Student: What is the target, and where does the binder sit?

Tutor: It is a plasmid stabilization protein from Planctomycetota, possibly one domain of it. A nanobody covers two helices and a neighbouring strand.

Student: The target sequence is MKVRLHNEAVVEAEEAARWYSKQQRGLGKEFTQELKRSLCSLRANPTRLPLLETAPRNVEVRRLLMARFPYKIIFEMIQNEVVVLAVAHGSRRPNYWLKRRSSTS

The starting nanobody is EVQLLESGGGLVQAGDSLRLSCAASGRTFIIFTQGWFRQAPGKEREFVAAINWLTDETYYADSVKGRFTISRDNAKNTVYLQMNSLKPEDTAIYYCAAGTFRGNGDSLTPSSYVYWGQGTQVTVSS

Folding the sequences together gives this model.
């Protein structure tokens, strides 16, 4: 299944990789590798991932928890595509990505 | 942190093809968006093409769709712009750009990009 990232999700991913590279040598590269693994699993079977527990009732988005890092990938499925709305640190306000959804609901 | 070097520009005739290269060095693993922009004399820098290498999604300006192809070689940390059916109006300095983390993430907008190359001249004579 095709996977796309919202522009703001790309920025979040770049910022995270850059931040980890400043914290410890090699850590930014490890973050990038885990992100790629997570995106590969979204291509394979995105509908098996749970609905996001904090989302409003009429909003159908799912989440994938990244291994090793306190990030989750928040995505929706539209017309046979996965759209990644956020690469969100666990400390971010719930639903801050909500306006990134395609505007139908 | 990241340095970009363009190559492959030159003088060609209308209808010819050229392939531009953008070699990236440094901390390239923090770069997920790369693009090409161009600037003709007396004009503002304009978007040509972009690629997201996490997903291989590509974007093109309407003026180059069907003629130009952006691609990436991950092993070489190099982005290419294959330019076919060149026209005199394609004459410009072509710039490689990378990384959108200080902007709004809009891959079509020059101010979104953090790292820039020095540019390579492409001249298309009629």
């Amino acid at each position: 299944m095709k996977v796309r990232l919202h522009n703001e999700a790309v920025v979040e991913a770049e910022e995270a990789a850059r931040w980890y590279s400043k914290q410890q040598r090699g850590l930014g590269k490890e973050f990038t590798q885990e992100l790629k693994r997570s995106l590969c699993s979204l291509r394979a079977n995105p509908t098996r991932l749970p609905l996001l527990e904090t989302a409003p009732r009429n909003v159908e988005v799912r989440r994938l928890l990244m291994a090793r890092f306190p990030y989750k990938i928040i995505f929706e499925m539209i017309q046979n595509e996965v759209v990644v709305l956020a690469v969100a640190h666990g400390s971010r306000r719930p639903n801050y990505w909500l306006k990134r959804r395609s505007s139908t609901s | 942190e990241v340095q970009l070097l363009e190559s492959g520009g030159g003088l060609v005739q209308a209808g010819d093809s050229l392939r531009l290269s953008c070699a990236a060095s440094g901390r390239t693993f923090i770069i997920f968006t790369q693009g090409w922009f161009r600037q003709a004399p007396g004009k503002e820098r304009e978007f040509v093409a972009a690629i997201n290498w996490l997903t291989d999604e590509t974007y093109y300006a309407d003026s180059v769709k069907g003629r130009f192809t952006i691609s990436r070689d991950n092993a070489k940390n190099t982005v290419y712009l294959q330019m076919n059916s060149l026209k005199p109006e394609d004459t410009a300095i072509y710039y490689c750009a990378a990384g959108t983390f200080r902007g709004n993430g809009d891959s079509l907008t020059p101010s979104s990009y953090v790292y820039w190359g020095q540019g390579t001249q492409v001249t298309v004579s009629s």

How do they meet?

Tutor: Numbering is sequential along each chain, with no antibody scheme. Binder F32 lies between the helices, CDR1 and CDR3 both hydrogen-bond to target E14, and CDR2 reaches the strand. All structures and binding changes here are computational predictions, not observations. Each mutant is compared with the reference, the best design so far.

Student: What do F32Y in CDR1 and N52G in CDR2 do?

Tutor: They are predicted to be severely damaging. Binder F32 fits among target A13, E14, A17, T32 and L35, where an added hydroxyl may be unwelcome, while N52 only grazes target V10. The mutant has no reliable pose, so the cause is uncertain.

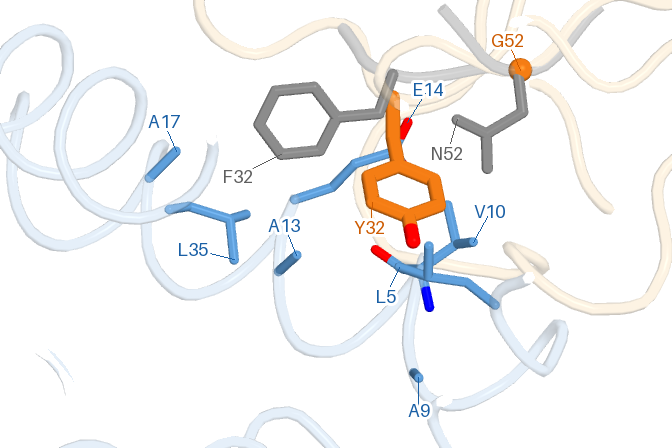
F32Y and N52G overlaid on the reference pose near target V10, A13, E14 and L35, with old side chains gray, new ones orange and target residues blue. Each close-up shows one of several predicted models, with close polar atoms joined by dashes; the text goes by what most predictions agree on, which may be fewer bonds.

Student: What about F29H, T33Y, L54E and D106S?

Tutor: A large loss is predicted, again without a trustworthy pose. L54E puts charge where leucine meets target L35, K36 and L39, a plausible cost, but four substitutions share the blame.

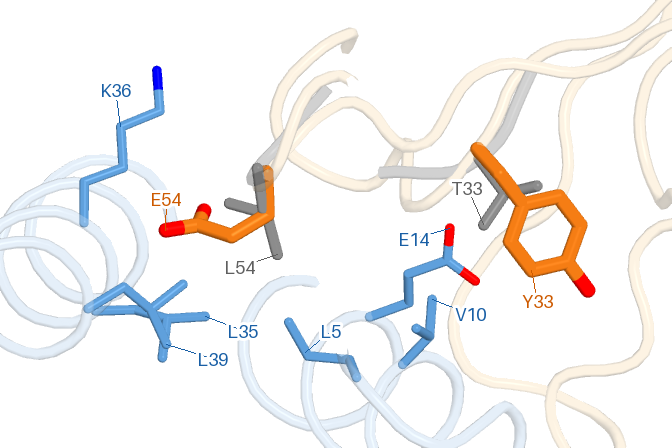
L54E and T33Y overlaid on the reference pose near target E14, L35, K36 and L39.

Student: And T55V with T109S?

Tutor: The modelled interface improves, and this becomes the reference. In CDR2, valine keeps threonine's contact with target V3, adds L5 and makes a backbone hydrogen bond to R43. Replacing a hydroxyl with a methyl probably suits this greasy patch. Binder 109 has no steady contact either way.

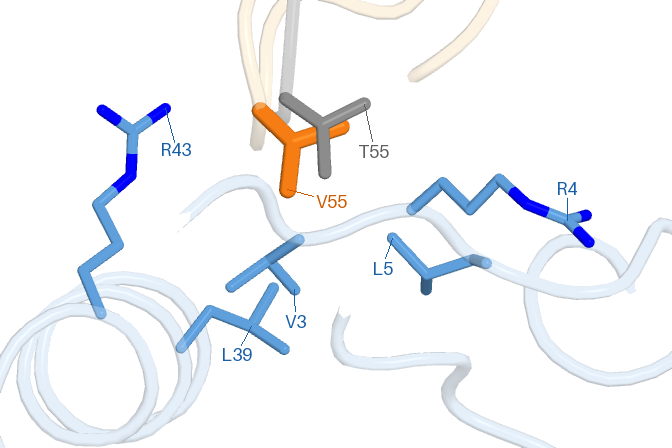
T55V beside target V3, L5, L39 and R43.

Student: How do F29D, F101P and G103N fare?

Tutor: They are predicted to destabilize the complex greatly. Binder 29 trades contacts with target S21, G28, K29 and T32 for a hydrogen bond to S21. In CDR3, proline gives up phenylalanine's hold on target E14 and R18, and binder T33 also releases E14. A new backbone bond from N103 to target E8 apparently cannot compensate.

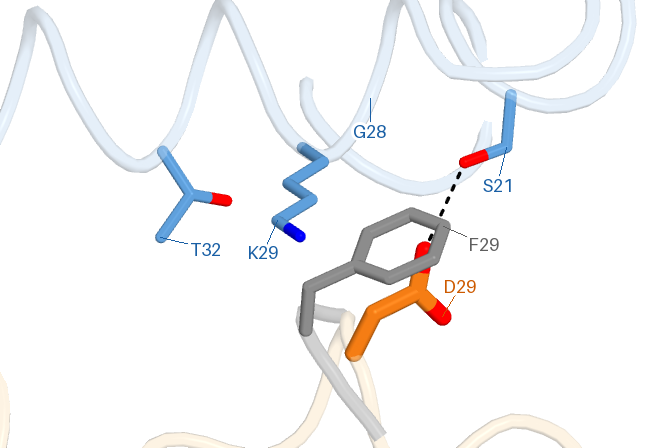
F29D near target S21, G28, K29 and T32.

Student: What if F29D comes with I30T and S107I?

Tutor: That combination is predicted to be advantageous and is carried forward. Binder D29 now hydrogen-bonds to the backbone of target K29 and keeps the backbone bond to T32, so this position need not be aromatic. Binder T30 preserves contact with target A17 and R18, and I107 sits closer against N7. No substitution is isolated.

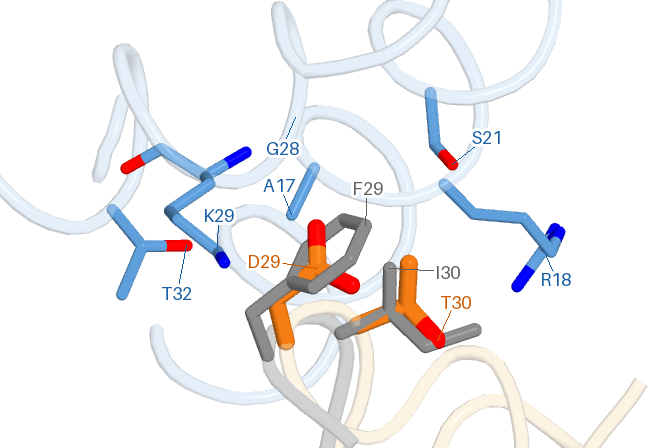
F29D and I30T near target A17, R18, S21 and K29.

Student: What about I31V and T33V in CDR1?

Tutor: This mutant is expected to be a stronger binder and becomes the reference. The contacts do not explain why: binder 31 still skims target E14, and 33 keeps its backbone bond to it.

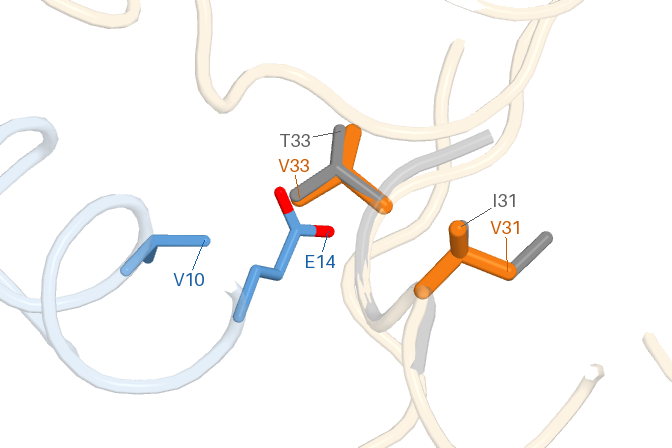
T33V and I31V near target V10 and E14.

Student: And T100A with D106E in CDR3?

Tutor: The modelled interface deteriorates. Alanine keeps the backbone bond to target E14 but loses the one from threonine's hydroxyl, which may matter in this loop arrangement. Binder 106 stays marginal, beside target N7.

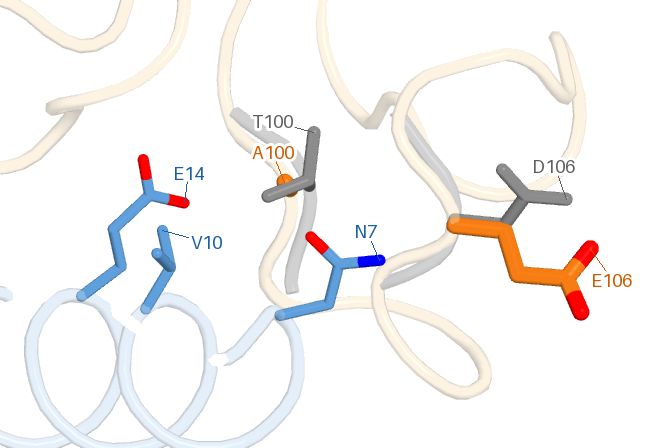
T100A and D106E near target N7, V10 and E14.

Student: What happens with G103N and N104V?

Tutor: They are predicted to be very damaging. Binder V104 leans on target E8, which asparagine only brushed, N103 hardly reaches V11, and binder F32 loses target L35. Removing a flexible glycine may reshape CDR3, though that is an inference.

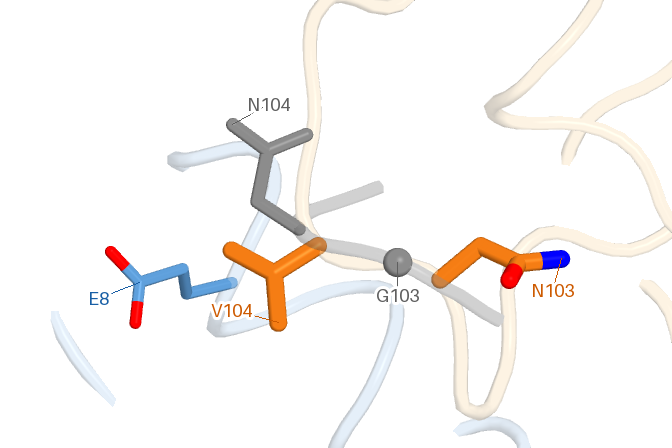
N104V and G103N near target E8.

Student: Suppose T100A, G103N and D106E are combined?

Tutor: A loss is predicted, as without G103N. The hydroxyl's bond to target E14 again disappears, along with the backbone bond from binder F101 to E14. N103 adds no lasting contact.

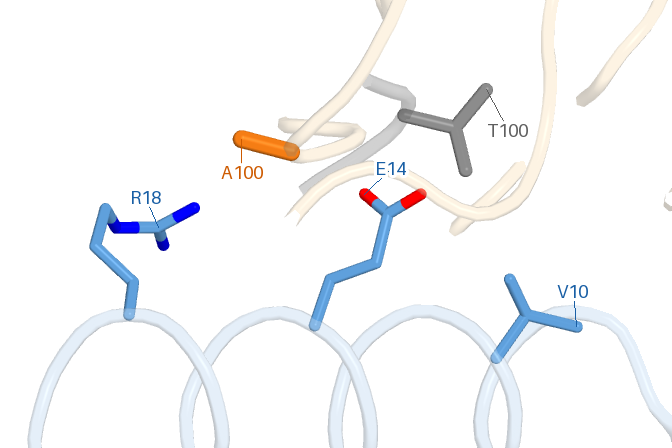
T100A near target V10, E14 and R18.

Student: How about D29E, T100A, F101P and S111G?

Tutor: These are predicted to stabilize the complex, making a new reference. The longer E29 hydrogen-bonds to target S21 and lies along G28 and K29. Binder A100 meets target V10, P101 makes a backbone bond to N7, and R102 gains V11 and a salt bridge with E14. Binder 111 stays clear. T100A and F101P each appeared in predicted losses, so together they may reseat CDR3, though D29E could also contribute.

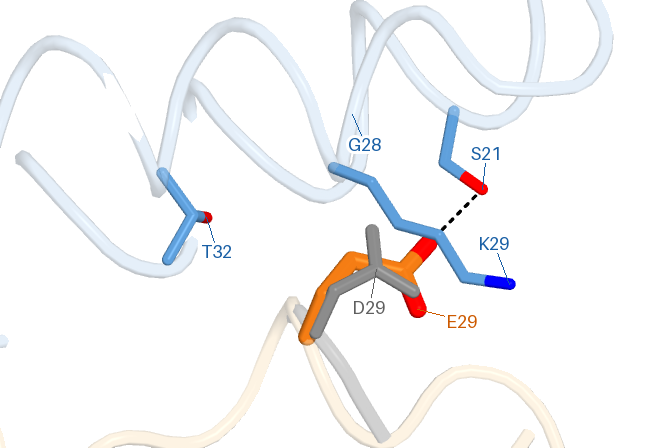
D29E beside target S21, G28, K29 and T32.

Student: What do T30I and A100D do?

Tutor: The modelled interface deteriorates sharply. Binder 30 retains target A17 and R18, but D100 loses V10 and the backbone bond to E14, and neighbouring P101 and R102 shed contacts. An acid beside target E14 is probably repelled.

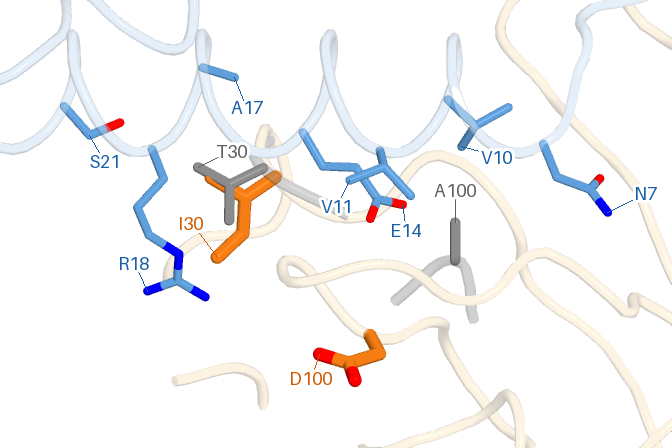
T30I and A100D near target V10, E14, A17 and R18.

Student: And R27D with V55M?

Tutor: A weaker binder is expected. In CDR1, aspartate loses arginine's hydrogen bonds to target S21. Methionine keeps target V3 and L39 but loses L5 and the backbone bond to R43, suggesting that shape matters here as well as greasiness.

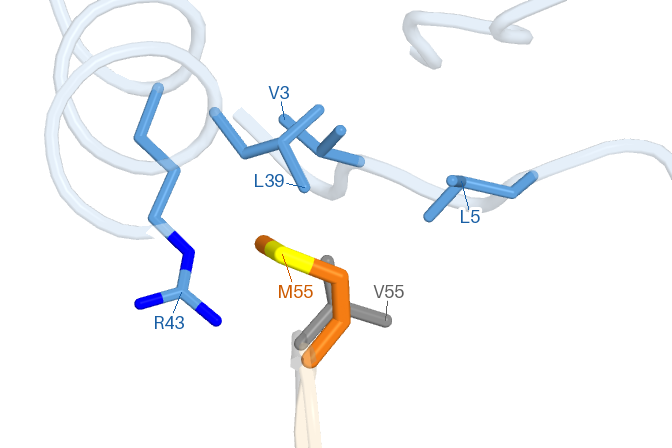
V55M beside target V3, L5, L39 and R43.

Student: What about T30E, V33N and G99H?

Tutor: The prediction is a large loss, despite new bonds. Binder E30 forms a salt bridge with target R18 and a hydrogen bond to S21, and H99 bonds to E14. However, binder 33 loses its backbone bond to E14 and R27 releases S21, so the additions may displace better interactions.

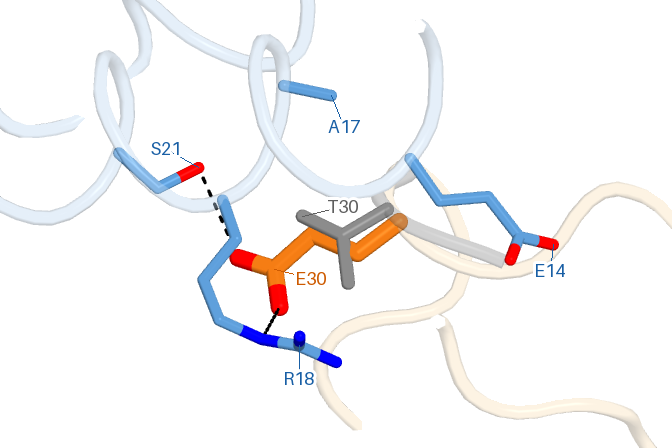
T30E near target E14, A17, R18 and S21.

Student: How do G99F and R102K fare?

Tutor: They are predicted to be damaging. Lysine keeps the charge, yet loses arginine's contact with target V11 and salt bridges with E14 and E15. Binder F99 reaches target V10 and V11 while F32 loses V10, perhaps through crowding.

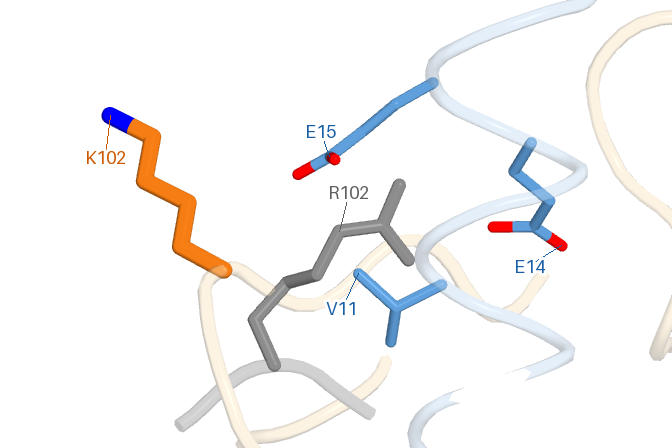
R102K near target V11, E14 and E15.

Student: And R27Y, V55S and R102E?

Tutor: A much weaker binder is expected. Tyrosine loses the hydrogen bonds to target S21, and serine only grazes the strand that valine covered. Binder E102 makes no steady contact, consistent with repulsion by target E14 and E15.

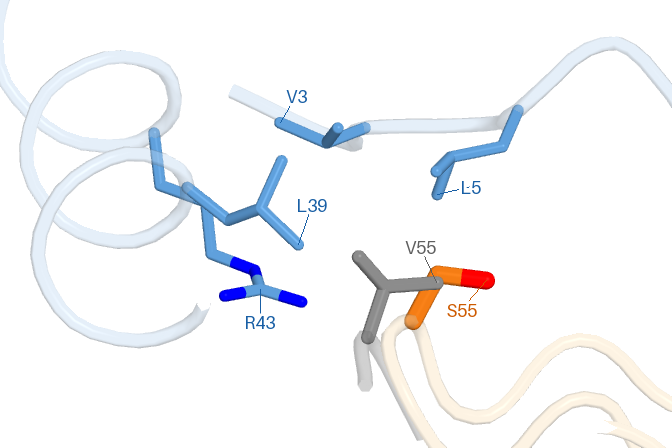
V55S near target V3, L5, L39 and R43.

Student: What happens with F32I, N52L and E57K?

Tutor: They are predicted to destabilize the complex markedly. Isoleucine keeps target A13 and E14 but loses V10, T32 and L35, seemingly too short to span the helices. Binder L52 gains closer contact with target L5 and V10, while K57 abandons K2 and R4 for a salt bridge with E81.

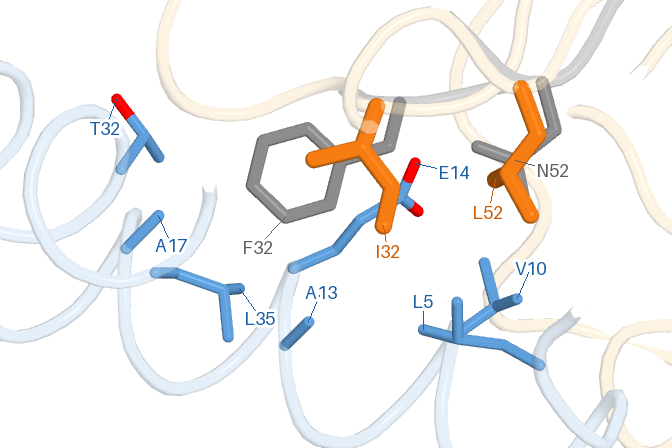
F32I and N52L among target L5, V10, A13, E14 and L35.

Student: What about N52Y with P101S?

Tutor: A predicted loss results. Serine lacks proline's backbone bond to target N7, and binder R102 loses target E14 while gaining E8. Tyrosine presses on target V10 as binder F32 loses it. Proline's rigidity may help position this version of CDR3.

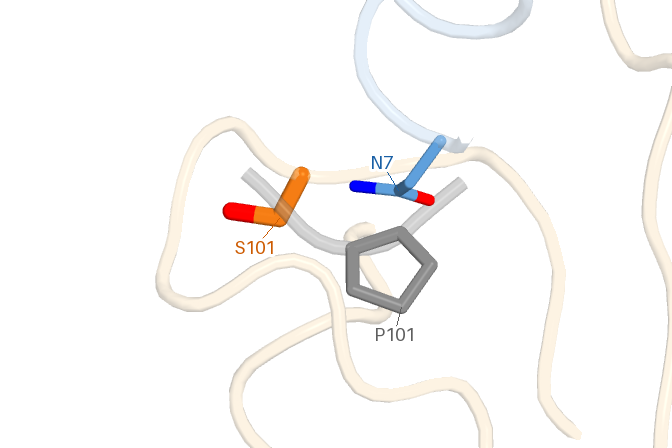
P101S near target N7.

Student: And E29D with G99Y?

Tutor: The modelled interface deteriorates greatly. The shorter acid loses target S21 and G28, while Y99 meets V10 and binder F32 loses V10 and L35. Since D29 served in an earlier reference, bulk at 99 is the likelier problem.

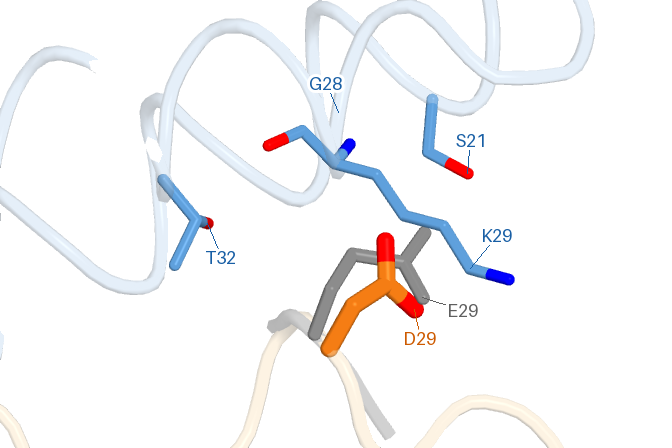
E29D beside target S21, G28, K29 and T32.

Student: What do E57M and A100S do?

Tutor: They are predicted to be damaging. Methionine still touches target R4 but cannot form the salt bridge with K2. Serine adds a hydrogen bond to target E14, yet shifts from V10 to V11, and binder P101 loses its bond to N7.

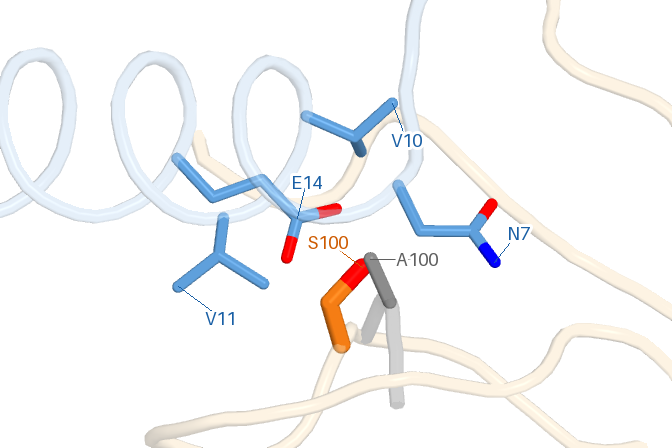
A100S near target N7, V10, V11 and E14.

Student: Which design is best overall?

Tutor: The reference established by D29E, T100A, F101P and S111G, which also carries I30T, I31V, T33V, T55V, S107I and T109S. It is expected to be a far stronger binder than the start, and its interface is confidently modelled.

Its sequence is EVQLLESGGGLVQAGDSLRLSCAASGRTETVFVQGWFRQAPGKEREFVAAINWLVDETYYADSVKGRFTISRDNAKNTVYLQMNSLKPEDTAIYYCAAGAPRGNGDILSPGSYVYWGQGTQVTVSS

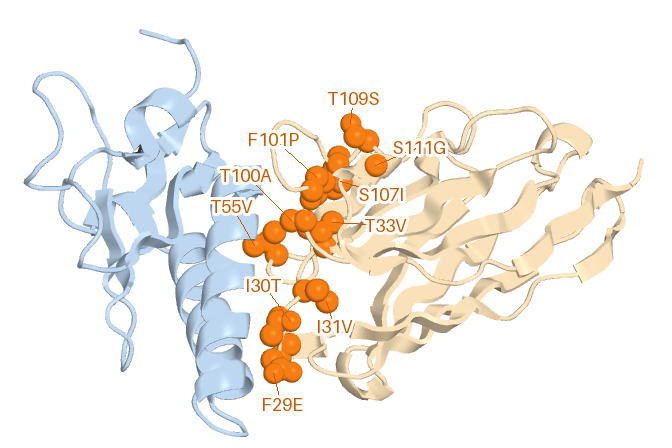
The final complex, with the target pale blue, the binder pale orange and side chains that differ from the start as orange spheres.

Student: So what does this target want from a binder?

Tutor: The predictions favor F32 between the helices, with backbone bonds from binder 32, 33 and 100 to target E14. In CDR1, they favor R27 and E29 bonding to target S21, with a modest side chain at 30. In CDR2, nonpolar W53, L54 and V55 cover the patch from target K36 to V3, and acidic E57 faces K2 and R4. In CDR3, A100 and P101 are favored together, with R102 bridging target E14 and E15.

Most substitutions came in groups, so the warnings are inferences: avoid replacing F32, adding bulk at 99, putting acids at 100 or 102, or giving up glycine at 103. New contacts that displace established ones tend to accompany predicted losses.